Designing a Minibinder Against Archaeal SRP19

How can a small helical protein grip a surface where aromatic rings and prolines lie among charged side chains and exposed loop backbone? It has to cover the greasy patches while finding partners for the polar groups it takes away from water. That is the problem posed by this site on the archaeal signal recognition particle 19 kDa protein (SRP19).

Target sequence: MVSKKDKKIVLWLDYFDINNPRPVRRISKKLAVHSPKMEKLEEAAKSLGLNPIPEEGRYPHYWYKKTGRVLVDKKIKKTALIRQIAEKMRSD

Starting binder, with two helices: DEIINYIIEILQIIWMILVQQYHKVKNELKKNPGSKRAKQLKKELYEIMKKIMIVNRLIDILNDQ

Modelled complex:
Amino acid sequence: MVSKKDKKIVLWLDYFDINNPRPVRRISKKLAVHSPKMEKLEEAAKSLGLNPIPEEGRYPHYWYKKTGRVLVDKKIKKTALIRQIAEKMRSD
Amino acid sequence: DEIINYIIEILQIIWMILVQQYHKVKNELKKNPGSKRAKQLKKELYEIMKKIMIVNRLIDILNDQ
């Protein structure tokens, strides 16, 4: 089998939270969600065929609320992926 | 390239640290909004946001390699 590096990119849960400022929230407020959950992020990525690998519990849980991220296949440009995932999370 | 992926992961960790710092400063500002300290906290928020924007751009550039 030809070895092909899986091109995964990191999508932080924080990208989708309407309460975060723009450089943390990587999408417009119109597409953002209130208090997004890792389950919804993973489900959205799965439904789009991105083969998500969730990573929670691997990050320090200091003074601020818990967060997490998913590694997803880079099928298209990152900004377009983020938008498609946000749209999917909102339609649920 | 393995080196590029390693650099990207370092930048992701920095991104998370900066975001946590942003929320820490924002929460302190919310508790003391009219103080002399509040002016300093607003400056800190601005500087943290600039750093996050830079890290975003670096990660995006490297992901497109």
């Amino acid at each position: 089998m030809v070895s092909k590096k899986d091109k995964k990119i990191v999508l932080w849960l924080d990208y989708f939270d309407i309460n975060n400022p723009r450089p943390v929230r990587r999408i417009s407020k119109k597409l953002a969600v209130h208090s997004p959950k890792m389950e919804k992020l993973e489900e959205a990525a799965k439904s789009l065929g991105l083969n998500p690998i969730p990573e929670e519990g691997r990050y320090p849980h200091y003074w601020y609320k818990k967060t997490g991220r998913v590694l997803v296949d880079k099928k298209i440009k990152k900004t377009a992926l983020i938008r498609q995932i946000a749209e999917k999370m909102r339609s649920d | 390239d393995e080196i590029i992926n390693y650099i990207i992961e370092i930048l992701q960790i920095i991104w998370m640290i900066l975001v946590q710092q942003y929320h820490k400063v924002k929460n302190e500002l919310k508790k003391n909004p009219g103080s002399k300290r509040a002016k300093q906290l607003k400056k800190e928020l601005y500087e943290i946001m600039k750093k996050i924007m830079i890290v975003n751009r670096l990660i995006d550039i490297l992901n497109d390699q």

All structures and changes in binding here are predictions, and none has been measured. Each mutant is made from the best design so far, and its mutations are carried forward only if computed binding goes up.

1. What happens with Q12N and N27S, both in the binder's first helix? Computed binding goes up, and both mutations are kept. The shorter Asn12 preserves glutamine's contact with target Val10 and its hydrogen bond to target Trp12, and now rests against that tryptophan too. Binder position 27 gives up a faint contact with target Tyr64, while binder Asp60 loses its salt bridge to target Lys78. These contacts do not clearly explain the gain.

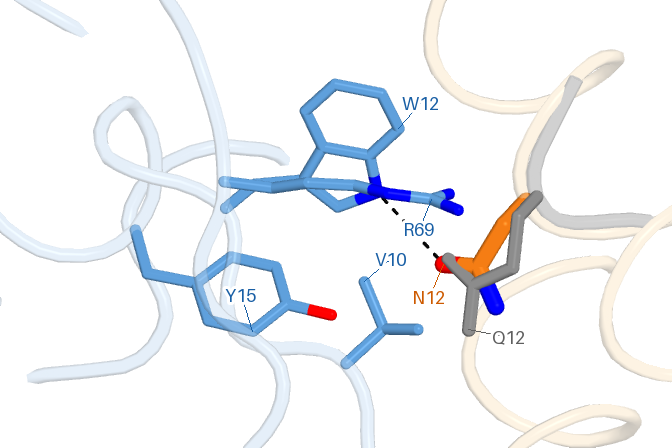
Q12N, with the old side chain in gray, the new one in orange, and target Val10, Trp12, Tyr15 and Arg69 in blue. Only one of the repeated predictions is pictured each time, with dashes for its possible hydrogen bonds; the description keeps to bonds found in a majority of the models.

2. How do two new aromatics fare, K24W in the first helix and Q65Y at the binder's tail? They send computed binding down. Binder Lys24 lies against target Trp63, whereas tryptophan finds no lasting partner. The tail merely trades a graze of target Lys7 for one of Lys4, so neither ring appears to add useful packing.

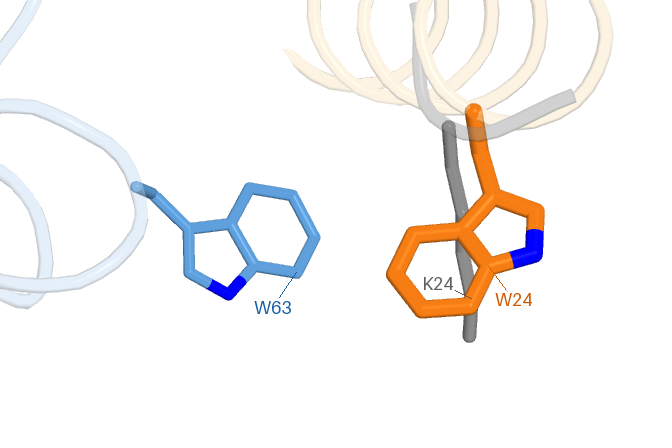
K24W beside target Trp63.

3. What about H23N in the first helix with M49K in the second? Computed binding goes down sharply, and the complex cannot be modelled reliably. Beforehand, binder His23 hydrogen-bonds to target Asn20 and leans on Tyr64, while binder Met49 covers target Pro21 and Pro23. Losing the ring or bringing a charge to the nonpolar prolines could be responsible.

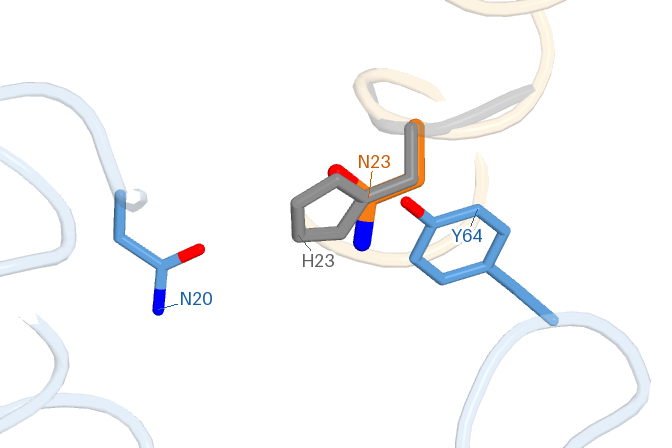
H23N, overlaid on the earlier pose, with target Asn20 and Tyr64.

4. Does the first helix benefit from the hydrophobic pair E9W and Q20V? No, computed binding goes down. Binder Glu9 forms a salt bridge with target Arg69, and tryptophan offers no stable contact in its place. Binder Gln20 reaches target Trp63, but the shorter valine only brushes target Pro60.

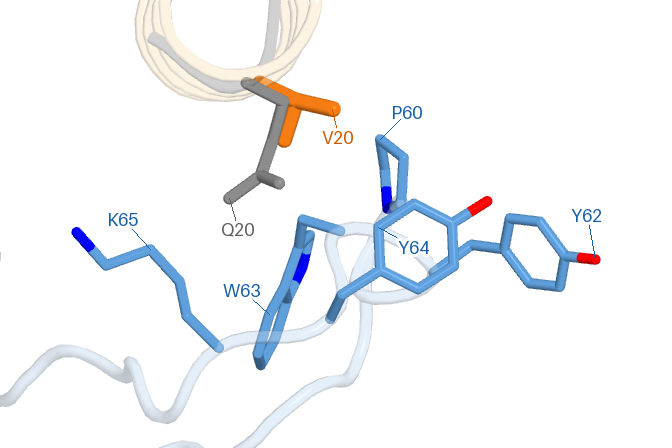
Q20V near target Pro60, Trp63, Tyr64 and Lys65.

5. What follows from E9D, paired with N56H in the second helix? Computed binding goes far down, leaving no dependable pose. Aspartate keeps the charge of binder Glu9 but may be too short for target Arg69. Binder Asn56 hydrogen-bonds to the backbone of target Pro23 and sits against Arg26, a fit that a bulkier histidine may not reproduce.

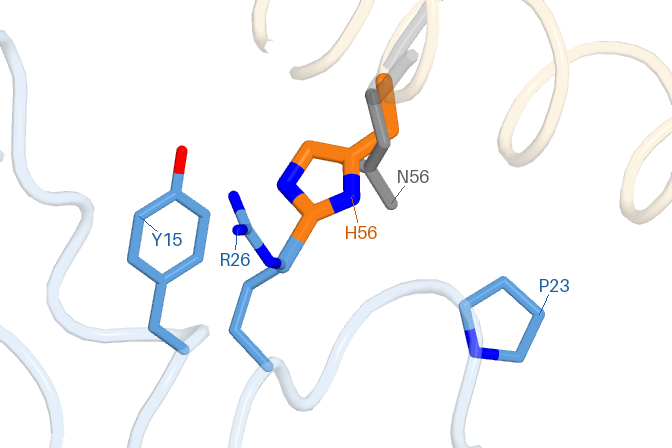
N56H with target Tyr15, Pro23 and Arg26.

6. How does the first helix respond to H23Y and K26M? Computed binding goes up, making this the best design so far. Binder Tyr23 retains histidine's hydrogen bond to target Asn20, adds one to Asp14, and presses against both and Lys65. Target Tyr64, formerly against the histidine, now meets binder Lys24 and Ser27, and binder Gln20 gains a hydrogen bond to the backbone of target Lys65. Position 26 has no steady contact before or after, so tyrosine is the likelier cause, though it is not tested alone.

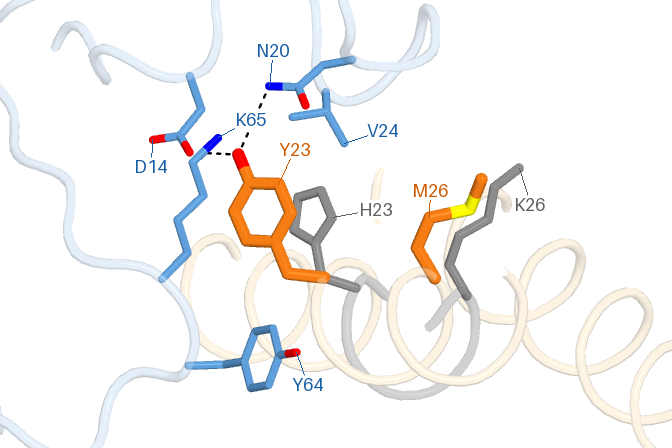
H23Y and K26M with target Asp14, Asn20, Tyr64 and Lys65.

7. What if the neighbors Y23M and K24Q come together? Down goes computed binding. Methionine cannot supply tyrosine's hydrogen bonds and only skims target Asn20 and Pro21, while Gln24 lacks lysine's contact with target Tyr64. Binder Gln20 also loses its backbone hydrogen bonds, suggesting that these residues support one another.

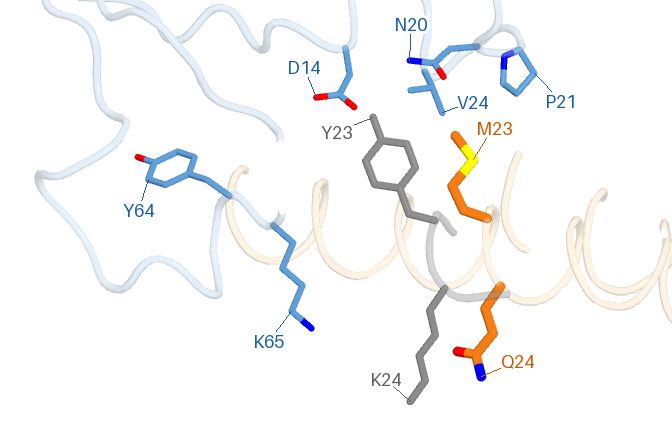
Y23M and K24Q with target Asp14, Asn20, Pro21 and Tyr64.

8. Where do E9F and Q20R lead? Computed binding goes down steeply, and neither new side chain holds a contact. The salt bridge to target Arg69 disappears, as does glutamine's hold on target Trp63 and the backbone of Tyr64 and Lys65. Binder Met16, Lys24 and Ser27 lose contacts with that loop too. Added positive charge may suit this basic site poorly.

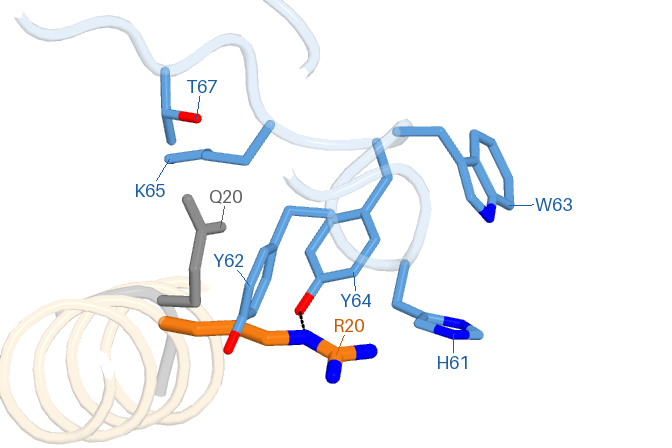
Q20R beside target Trp63, Tyr64 and Lys65.

9. Do two added acids, V19D and N56E, suit the site? They drive computed binding far down. Binder Val19 originally touches target Val24, and binder Asn56 bonds to the backbone of target Pro23. The mutant docks differently, with its Asp19 paired to target Arg58 and its Glu56 to target Arg69. New salt bridges apparently do not make up for the original fit.

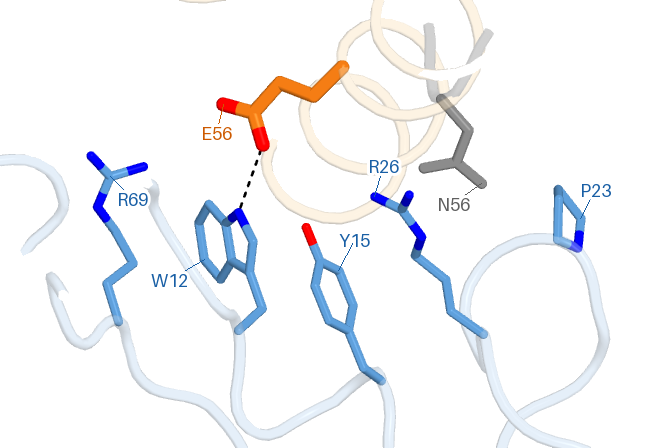
N56E with target Trp12, Pro23, Arg26 and Arg69.

10. What comes of Y23V together with I52R in the second helix? Computed binding goes down heavily, and no trustworthy pose emerges. Valine has neither the reach nor the hydroxyl that tyrosine offers target Asp14 and Asn20. Arginine puts a charge where binder Ile52 covers target Pro23, so either mutation could be at fault.

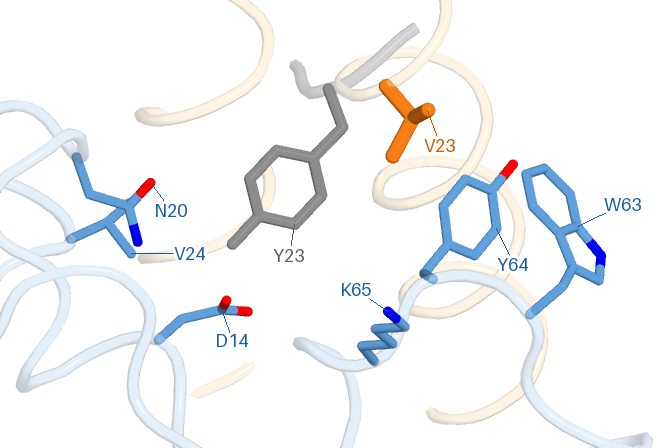
Y23V with target Asp14, Asn20 and Lys65.

11. Is the answer different for Y23W and M49V? Computed binding again goes down, though less far. Binder Trp23 still hydrogen-bonds to target Asn20 but loses Asp14, hinting that a large ring alone is not enough. Binder Val49 touches only target Pro23, where methionine also spans Pro21 and Val24.

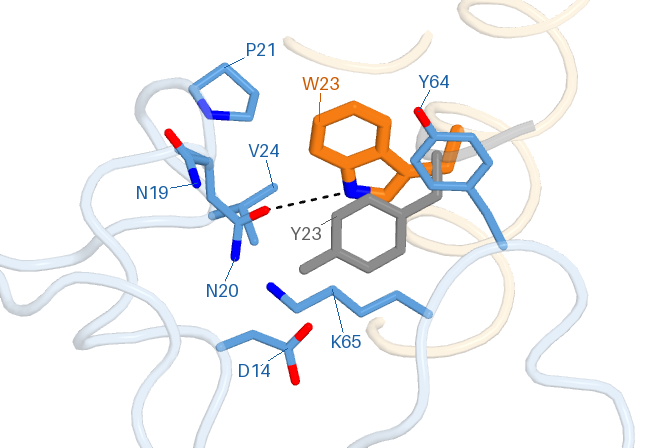
Y23W among target Asp14, Asn20 and Tyr64.

12. How does the second helix take I52P and D64T? With this pair, computed binding goes down. Binder Pro52 keeps only a trace of isoleucine's contact with target Pro23 and, lacking a backbone NH, may distort the helix. Binder position 64 only grazes target Lys74 in either form, making proline the stronger suspect.

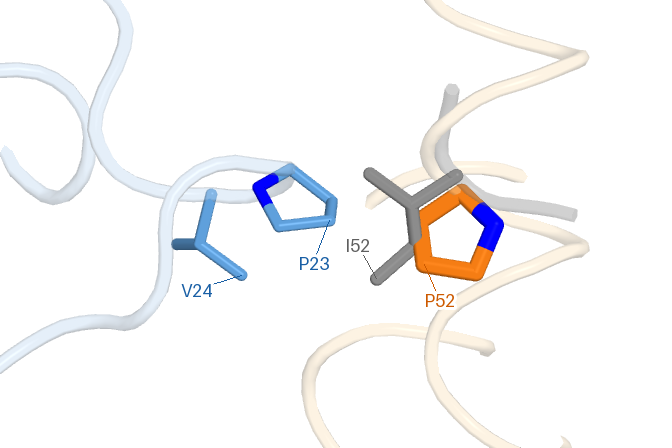
I52P beside target Pro23 and Val24.

13. And what of M49F and N63E in the same helix? Computed binding stays about level, so the mutations are not kept. Binder Glu63 retains a backbone hydrogen bond to target Lys74 and adds contacts, including a salt bridge to Lys78. Binder Phe49 covers target Pro21 and Pro23 but misses Val24. Gains and losses may cancel, or both may be small.

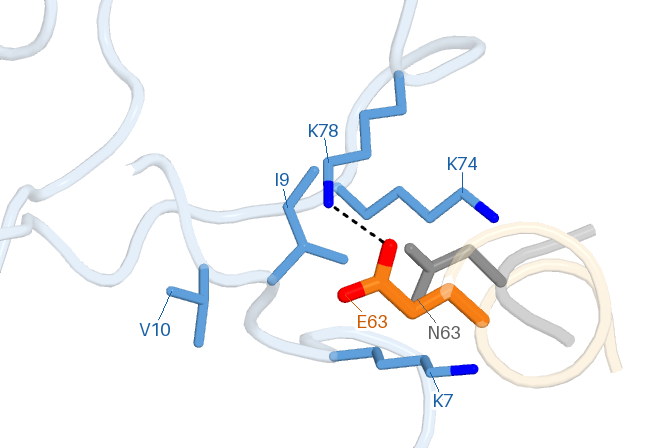
N63E with target Lys7, Ile9, Lys74 and Lys78.

14. What do Q20M and K24A do opposite the target's aromatic loop? They bring computed binding down. Binder Met20 meets target His61 instead of Trp63 and has no side-chain amide for bonding to the loop backbone. Binder Ala24 loses lysine's contact with target Tyr64, and binder Met16 and Ser27 also lose their hold on the loop.

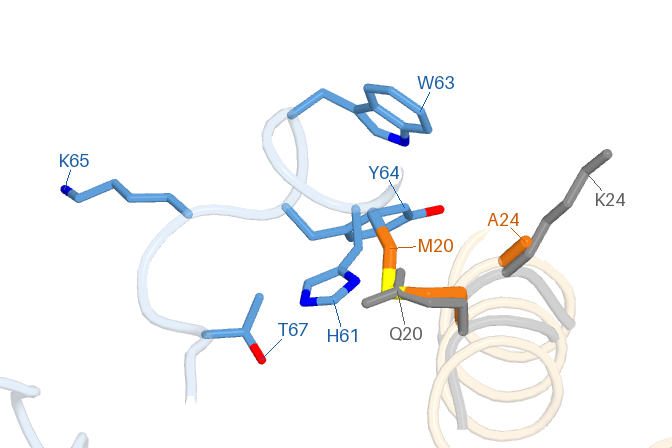
Q20M and K24A with target His61, Trp63 and Tyr64.

15. Does the polar pair N12T and Q20D help or hurt? Computed binding goes down a long way. Binder Thr12 touches target Trp12 without asparagine's hydrogen bond. Binder Asp20 abandons glutamine's partners for target Tyr59, Pro60 and His61, and the salt bridge to target Arg69 breaks. The new contacts seem to come at the expense of more useful ones.

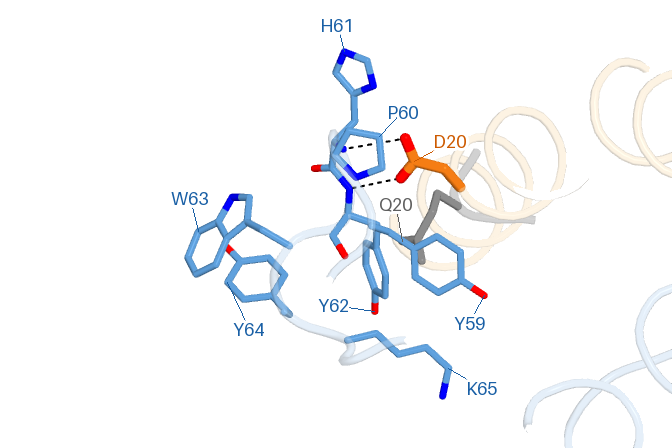
Q20D with the target stretch from Tyr59 to Lys65.

16. What is the effect of replacing an acid in each helix, with E9A and D60Y? Computed binding goes down sharply, and the binder cannot be placed with confidence. Binder Glu9 and Asp60 pair with target Arg69 and Arg26, respectively, and neither replacement can form a salt bridge. That loss is a plausible cause, though the two mutations' shares cannot be separated.

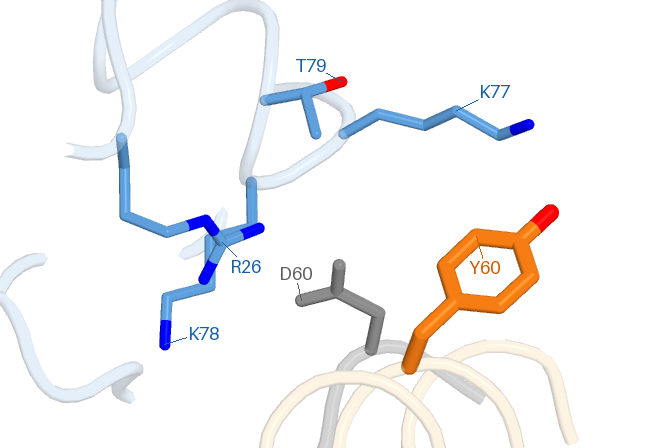
D60Y, overlaid on the earlier pose, with target Arg26, Lys77 and Lys78.

The best design overall is mutant 6, which carries Q12N, H23Y, K26M and N27S. Its computed binding is far above that of the start, and its interface is predicted with confidence.

Final sequence: DEIINYIIEILNIIWMILVQQYYKVMSELKKNPGSKRAKQLKKELYEIMKKIMIVNRLIDILNDQ

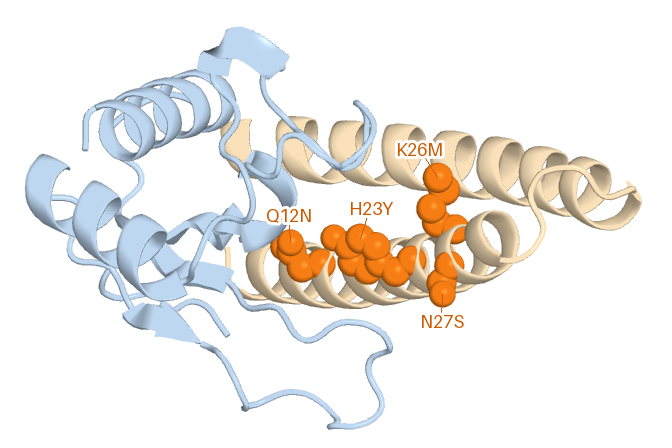
The final complex, with the target in pale blue, the binder in pale orange, and side chains that differ from the start as orange spheres.

So what does this target want? Because mutations come in pairs, each position's preference is an inference. The predictions favor a nonpolar center, with binder Trp15, Met16 and Val19 over the patch formed by target Trp12 and Val24, and binder Tyr22, Met49, Ile52 and Met53 around target Pro21 and Pro23. Of these, positions 15, 16, 22 and 53 are never varied, and phenylalanine appears tolerable at 49.

Around that center, they favor well-placed polar groups. Binder Glu9 and Asp60 supply acids for target Arg69 and Arg26. The amides of binder Asn12, Gln20 and Asn56 hydrogen-bond to target Trp12 or to loop backbone. Binder Tyr23 links target Asp14 and Asn20, while binder Lys24 and Ser27 hold target Tyr64.

The predictions argue against removing those acids, replacing the amides or Tyr23, putting charge on the nonpolar center, or placing proline within a helix. They favor additions that preserve the existing fit over new contacts that displace it.